User: The target is SycN, a type III secretion chaperone from Bordetella, with this sequence: MNTADRALHQFGQDIGIEGLAFGPSGSASLALSNGRRLGVECVAGAALVHLAQRVERDAASVLLAAWKRAHGQRGSAASIQTSLWSEGSEDWIVAQTRLPERSLDAAALRLAVLGLTNWLDRLEA

The starting minibinder is: MKYTMREGKNEAYPDYDGILLYEEGGKYFAKLFDFDDESKDKTEEISKEDFEKQIRESYLRFV

In silico complex, binder last:
């Protein structure tokens, strides 16, 4: 069981999910009670952590305004990358952060998820 | 797919800060955003090949 497997398993236990594990493709996902989706994927030595939220049609303008505000800020860590994804009948805002896979632990996952949650919560304002 | 939009460094468009990719009327477009100077924002019709490459870039960031 590698570092990322242990981190994910412990993170799952911390939030009440037994046996949380990566699938064959190196990804894991959860549907959250608020309708958001949490995902973790290990690729190219990184753990990509994302939180996705379903959105209405005007989300592009809201997201663009948020990016322009963040773009001008000194000292802002650009650790959260966001995209808008439209496929089929659903549109999603995806907020993602990248962690080094080799040093991943449950605390790093919890902090990443908190940061992504806070970012998405601010869009709802 | 209606559209995909992302921010961040883009090797194909190094002078721009964000990109909106969409299809319309069987054609493929990229709307490019300069976050410092909106007068430089522009929309380009692009090839299907370039569109799919840009979508793959968005997908890799997501996955």
């Amino acid at each position: 069981m590698n570092t990322a497997d242990r981190a994910l398993h412990q993170f799952g236990q911390d939030i009440g999910i037994e046996g949380l594990a990566f699938g064959p493709s190196g990804s894991a996902s959860l549907a959250l009670s608020n309708g958001r989706r949490l995902g973790v994927e290990c690729v190219a030595g990184a753990a990509l952590v994302h939180l996705a939220q379903r959105v209405e049609r005007d989300a592009a303008s809201v997201l663009l305004a948020a990016w322009k505000r963040a773009h001008g800020q000194r000292g802002s860590a650009a650790s959260i990358q966001t995209s808008l994804w439209s496929e089929g009948s659903e549109d999603w805002i995806v907020a993602q952060t990248r962690l080094p896979e080799r040093s991943l632990d449950a605390a790093a996952l919890r902090l990443a998820v908190l940061g992504l949650t806070n970012w998405l919560d601010r869009l709802e304002a | 797919m209606k559209y995909t939009m992302r921010e961040g460094k883009n090797e194909a468009y190094p002078d721009y800060d964000g990109i909106l990719l969409y299809e319309e009327g069987g054609k493929y477009f990229a709307k490019l955003f300069d976050f410092d100077d909106e007068s430089k924002d522009k929309t380009e019709e692009i090839s299907k090949e370039d569109f799919e490459k840009q979508i793959r870039e968005s997908y890799l960031r997501f996955v």

Where do they meet?

Reply: All the structures and binding outcomes here are computed, and none is an experimental measurement. The binder's first strand pairs with a target strand through backbone hydrogen bonds to Leu84 and Ser86. Binder Met5 reaches the target's helical residues Ala60, Leu63 and Trp67, with binder Phe33 and Phe35 alongside. Binder Asp36 hydrogen-bonds to target His71, binder Glu38 forms a salt bridge with target Lys68, and the binder's helix rests against target Trp85.

User: What does Phe33→Ile do to the binder?

Reply: Predicted binding is much weaker. Phe33, on the binder's third strand, lies against target Leu64, and with isoleucine the model cannot place the binder reliably. Both are hydrophobic, so the ring's reach or flat shape probably matters. The starting design stays.

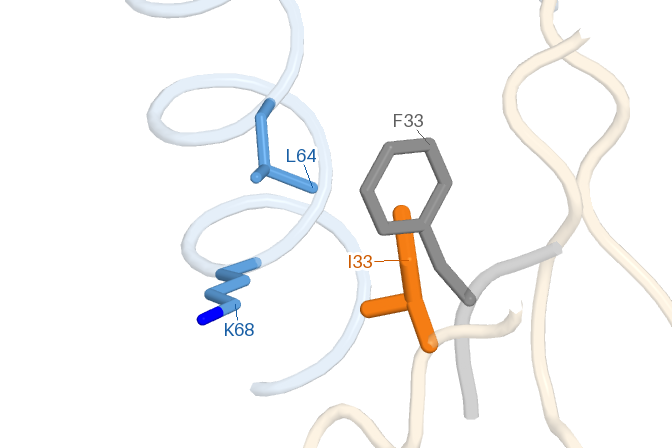
Binder Phe33→Ile near target Leu64 and Lys68, with the old side chain gray, the new one orange and target residues blue. Only one of the repeated predictions is pictured each time, with dashes for its possible hydrogen bonds; the text follows the consensus of the predictions, so the two can differ.

User: And Thr4→Tyr, on the first strand?

Reply: This variant scores below the start and is dropped. Binder Thr4 touches target Trp85. A tyrosine could in principle stack there, but the predicted complex is too uncertain to show what goes amiss.

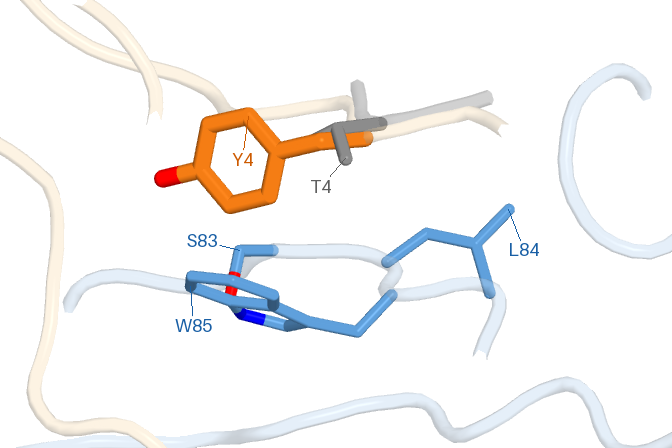
Binder Thr4→Tyr beside target Ser83, Leu84 and Trp85.

User: What about Tyr3→Gln, Thr4→Tyr and Arg6→Phe together?

Reply: Predicted binding is stronger, and this becomes the best design so far. Binder Gln3 keeps the backbone bond to target Ser86 but gives up tyrosine's contacts with target Leu84 and Asp91. Binder Tyr4 still meets target Trp85 and adds a hydrogen bond to target Glu87. Binder Phe6 touches target Ser83, as arginine did, and also Trp85.

The binder shifts, bringing its Met5 against target Leu64 and letting its Glu7 hydrogen-bond to target Trp67 and Thr82. Aromatic rings around the tryptophan at target position 85 may help, but no single swap can take the credit. Since Tyr4 alone scores lower, its effect seems to depend on its neighbors.

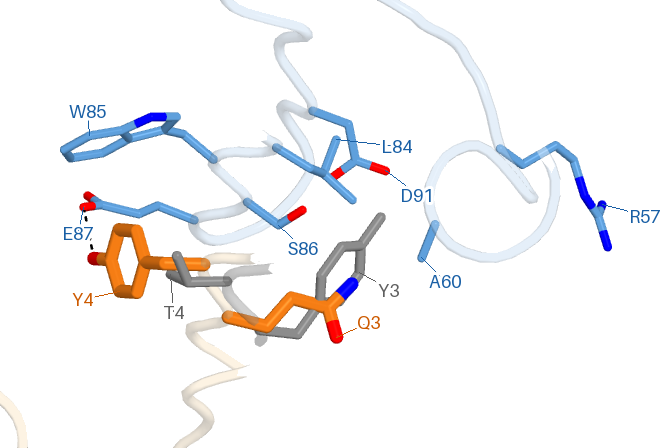
Binder Tyr3→Gln and Thr4→Tyr with target Leu84, Trp85, Ser86, Glu87 and Asp91.

User: From there, how does Phe6→Glu fare?

Reply: It scores far below the best design so far and is discarded. Binder Phe6 lies against target Ser83 and Trp85, whereas glutamate only grazes target Trp67, Thr82 and Ser83. Binder Tyr4 also loses target Glu87, and binder Met5 loses target Leu63. Despite small gains elsewhere, a charged group seems a poor substitute for a ring covering Trp85.

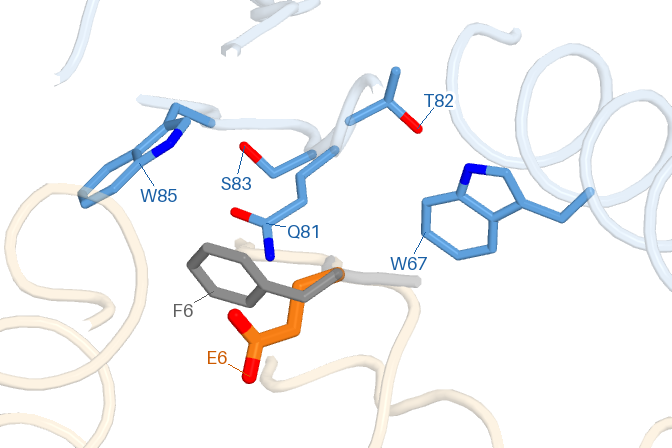
Binder Phe6→Glu among target Trp67, Thr82, Ser83 and Trp85.

User: What happens with Glu7→Arg?

Reply: By the model, the variant is more likely to bind, so Arg7 is carried forward. It loses glutamate's hydrogen bonds to target Trp67 and Thr82 but stays against Trp67, while binder Met5 gains side-chain contact with target Leu84. Arginine's long, positively charged side chain may suit the tryptophan ring, though the contacts alone don't settle the reason.

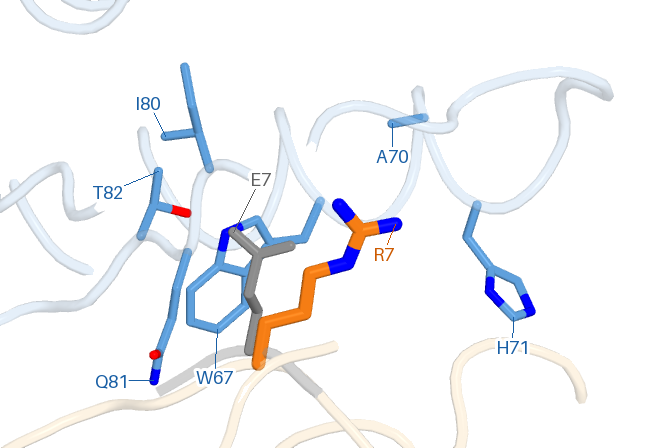
Binder Glu7→Arg near target Trp67, His71 and Thr82.

User: How about Met5→Gln, Phe6→Leu and Arg7→Trp at once?

Reply: Predicted binding falls sharply, and none is kept. These binder positions had covered the target's hydrophobic patch around Leu64, its Ser83 and Trp85, and its Trp67, respectively. No dependable arrangement emerges for the variant, and this comparison cannot apportion the blame.

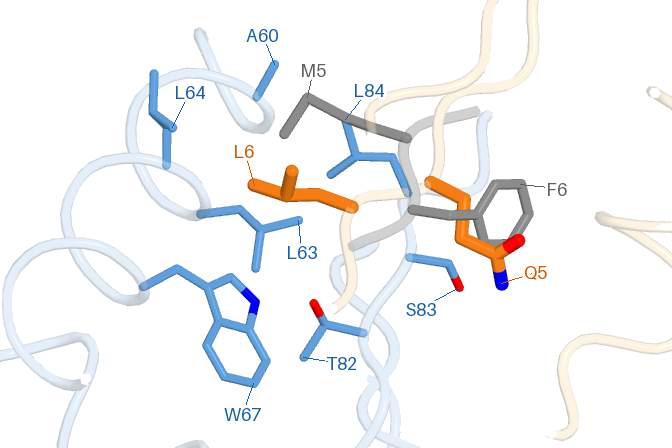
Binder Met5→Gln and Phe6→Leu with target Leu63, Leu64, Trp67, Ser83 and Leu84.

User: And Asp17→Phe, Phe35→Trp and Ile55→Gly?

Reply: That combination scores far lower and is set aside. In the binder, Asp17 on the second strand only brushes target His71, loop residue Phe35 touches target Leu64, Trp67, Lys68 and His71, and helix residue Ile55 meets target Trp85. The variant's placement is uncertain. Glycine removes a hydrophobic side chain and tends to loosen helices, but any of the swaps could contribute.

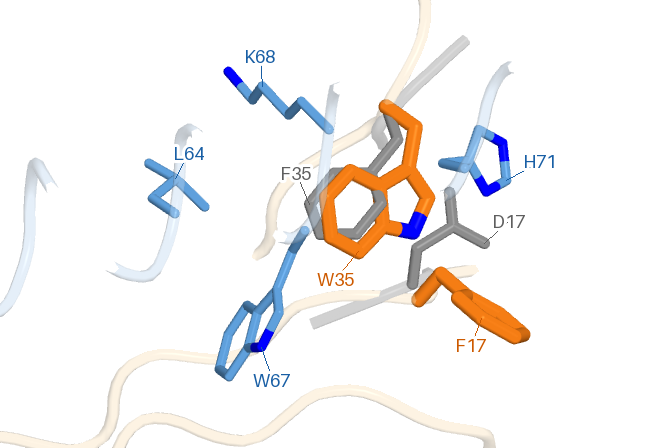
Binder Phe35→Trp and Asp17→Phe, overlaid on the earlier design's pose, near target Leu64, Trp67, Lys68 and His71.

User: What does Arg7→Phe do?

Reply: The model makes it much less likely to bind, so Arg7 stays. Arginine rests on target Trp67, while the phenylalanine variant finds no convincing fit. This position may need a flexible side chain with a polar tip more than another ring.

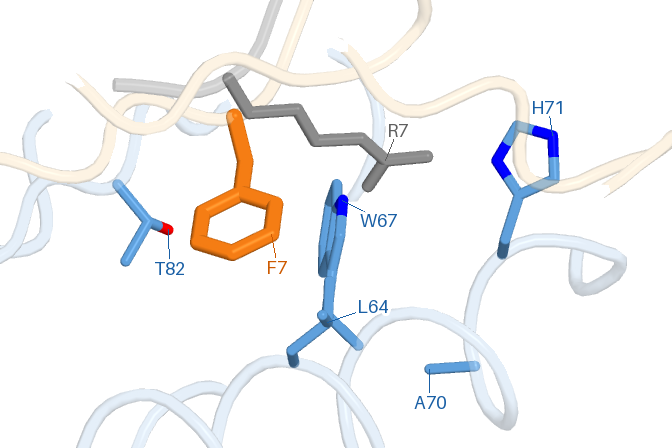
Binder Arg7→Phe near target Trp67, Ala70 and His71.

User: And Met5→Phe?

Reply: Predicted binding is far weaker, and Met5 remains. Methionine nestles among target Ala60, Leu63, Leu64, Trp67 and Leu84, and its backbone bonds to Leu84. With phenylalanine, the model is unsure where the binder sits. A rigid ring probably cannot follow the space that methionine bends into.

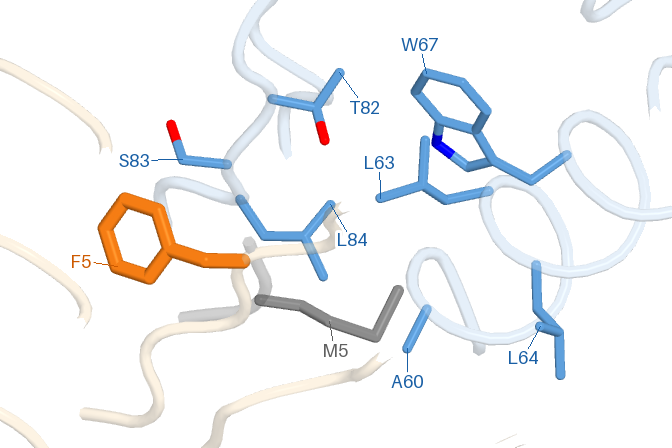
Binder Met5→Phe among target Ala60, Leu63, Leu64, Trp67 and Leu84.

User: How does Phe35→Thr compare?

Reply: It lands far below the best design so far and is not kept. The binder's ring spans the target from Leu64 to His71, but threonine yields no trustworthy complex. A short, polar side chain likely offers too little hydrophobic surface to target Trp67.

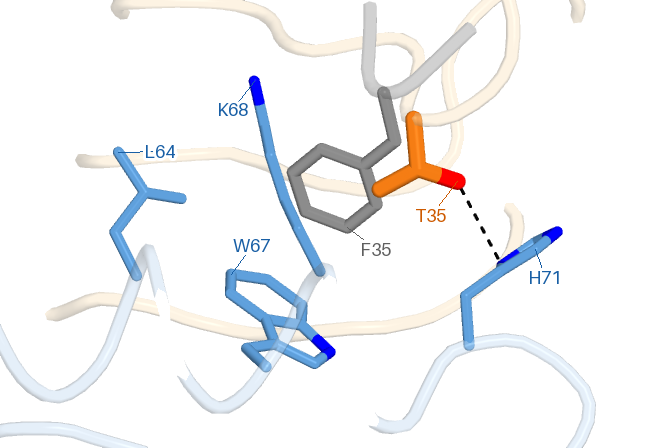
Binder Phe35→Thr facing target Leu64, Trp67, Lys68 and His71.

User: What about Met5→Gln by itself?

Reply: Predicted binding is much weaker, so the swap is dropped. Glutamine has roughly methionine's length and flexibility, yet the binder no longer docks reliably. Burying an amide among the target's leucines is probably costly. This swap alone could account for the earlier decline alongside Leu6 and Trp7, though that doesn't clear those two.

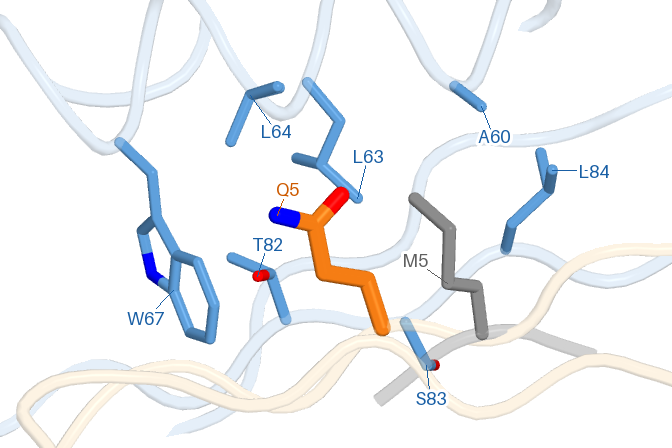
Binder Met5→Gln with target Ala60, Leu63, Leu64, Trp67 and Leu84.

User: And Tyr4→Arg, Met5→Arg and Phe35→His together?

Reply: This variant is far less likely to bind, by the model, and is discarded. It replaces binder Tyr4, which meets target Trp85 and Glu87, and two hydrophobic side chains touching target Leu64 and Trp67. Its position on the target is unresolved. A charge in Met5's nonpolar niche is a plausible cause, but the effects can't be separated.

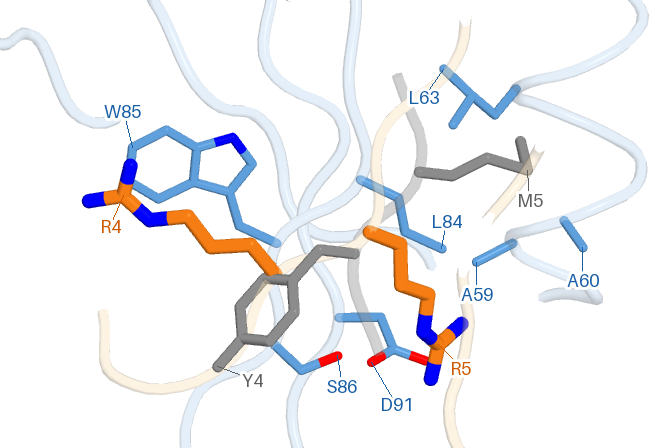
Binder Met5→Arg and Tyr4→Arg near target Ala60, Leu63, Leu84, Trp85 and Ser86.

User: What does Phe35→Tyr give?

Reply: It scores far lower, leaving Phe35 in place. Tyrosine adds only a hydroxyl to the ring that meets target Trp67 and His71, yet the model cannot settle on a complex. There may be no room or partner for that group.

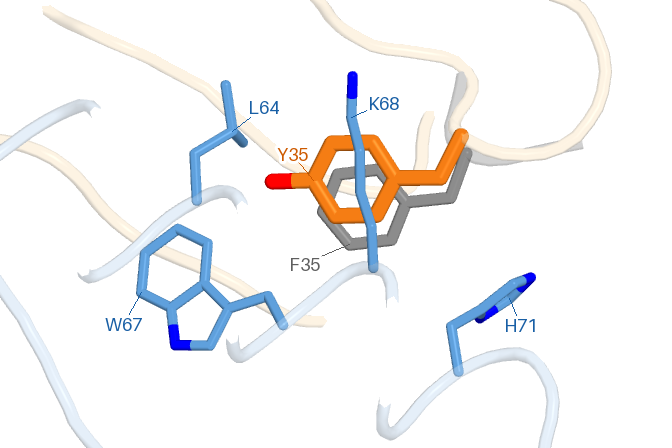
Binder Phe35→Tyr, overlaid on the earlier design's pose, beside target Leu64, Trp67, Lys68 and His71.

User: How about Gln3→Met?

Reply: Predicted binding drops steeply, so Gln3 stays. Methionine keeps the contact and backbone bond with target Ser86 and adds contact with target Leu84. However, binder Met5 loses target Leu63, and binder Ile55 loses target Trp85. The local gain may disturb the wider fit, although these changes hardly explain so large a drop.

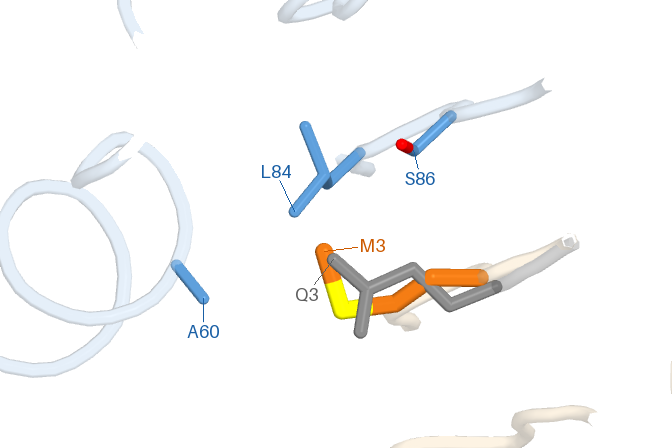
Binder Gln3→Met near target Ala60, Leu84 and Ser86.

User: And Phe35→Trp on its own?

Reply: The variant scores far below the best design so far and is not adopted. Tryptophan touches target Leu64, Trp67, Lys68 and His71, just as phenylalanine does, so the contacts don't explain the result. Its extra bulk may strain the binder's loop.

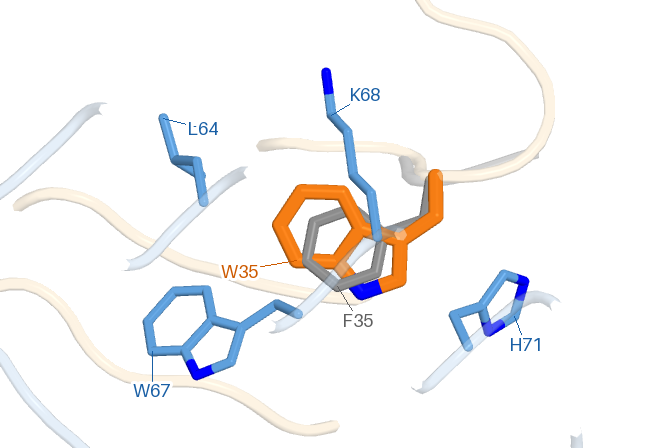
Binder Phe35→Trp against target Leu64, Trp67, Lys68 and His71.

User: What happens with Phe35→Leu?

Reply: Predicted binding is much stronger, making this the best design so far. Leucine keeps target Trp67 and His71 while letting go of Leu64 and Lys68. Binder Tyr4 loses target Glu87, and binder Gln3 trades its packing against target Ser86 for contact with Leu84 and new hydrogen bonds to Ser86 and Asp91. A compact, fully nonpolar side chain may let the whole binder seat better, which would fit the poor showing of both threonine and the larger rings.

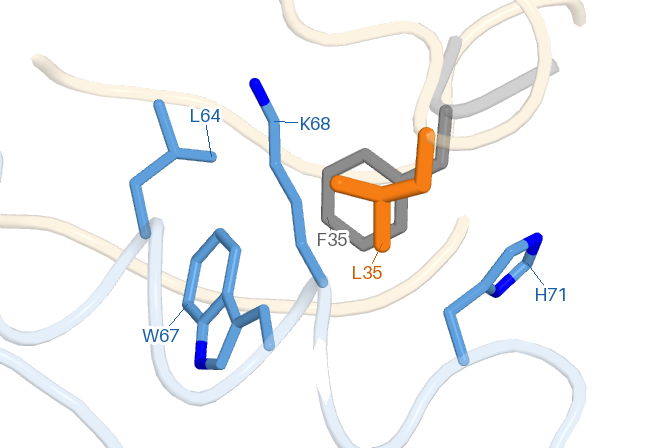
Binder Phe35→Leu alongside target Leu64, Trp67, Lys68 and His71.

User: And Met5→Tyr?

Reply: By the model, it is much less likely to bind, and Met5 is retained. Methionine's contacts with the target's helical patch and Leu84 give way to an uncertain complex. Tyrosine probably combines the drawbacks of a rigid ring and a buried polar group.

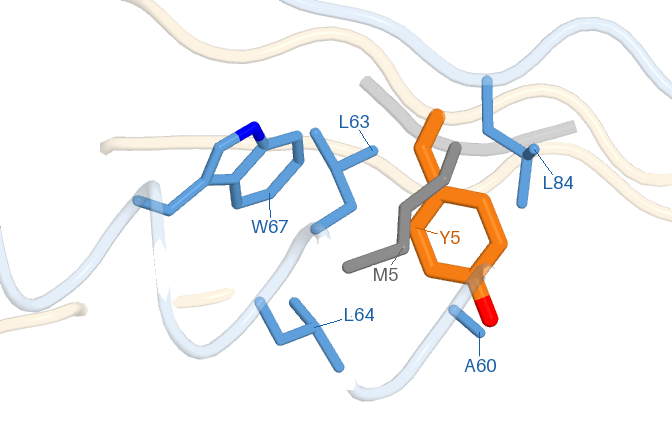
Binder Met5→Tyr among target Ala60, Leu63, Leu64, Trp67 and Leu84.

User: Which design is best overall?

Reply: The one carrying Tyr3→Gln, Thr4→Tyr, Arg6→Phe, Glu7→Arg and Phe35→Leu. It scores far above the start, and the model is confident of its interface.

Its sequence is: MKQYMFRGKNEAYPDYDGILLYEEGGKYFAKLFDLDDESKDKTEEISKEDFEKQIRESYLRFV

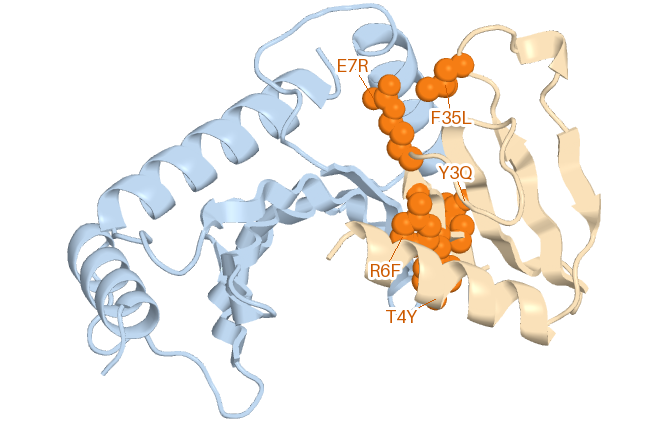
The whole final complex, with the target pale blue, the binder pale orange and side chains that differ from the start as orange spheres.

User: What does this target want from a binder?

Reply: The predictions favor a strand paired with target Leu84 and Ser86, with hydrophobic side chains on both faces. On one face, flexible binder Met5 fills the niche by target Leu63, Leu64 and Trp67, flanked by aromatic Phe33 and compact Leu35. On the other, binder Tyr4 and Phe6 join Ile55 and Tyr59 around target Trp85.

Polar residues suit the rim. Binder Gln3 bonds to target Asp91, binder Arg7 and Asp36 bond to target His71, and binder Glu38 pairs with target Lys68. At the binder's end, Phe62 and Val63 extend the interface to target Gln96 and Arg98, though no swap tests them.

The predictions disfavor rings or polar groups at binder position 5, glutamate at 6, phenylalanine at 7, methionine at 3, isoleucine at 33, and polar or bulkier residues at 35. Fit appears to count for more than touching as much of the target as possible.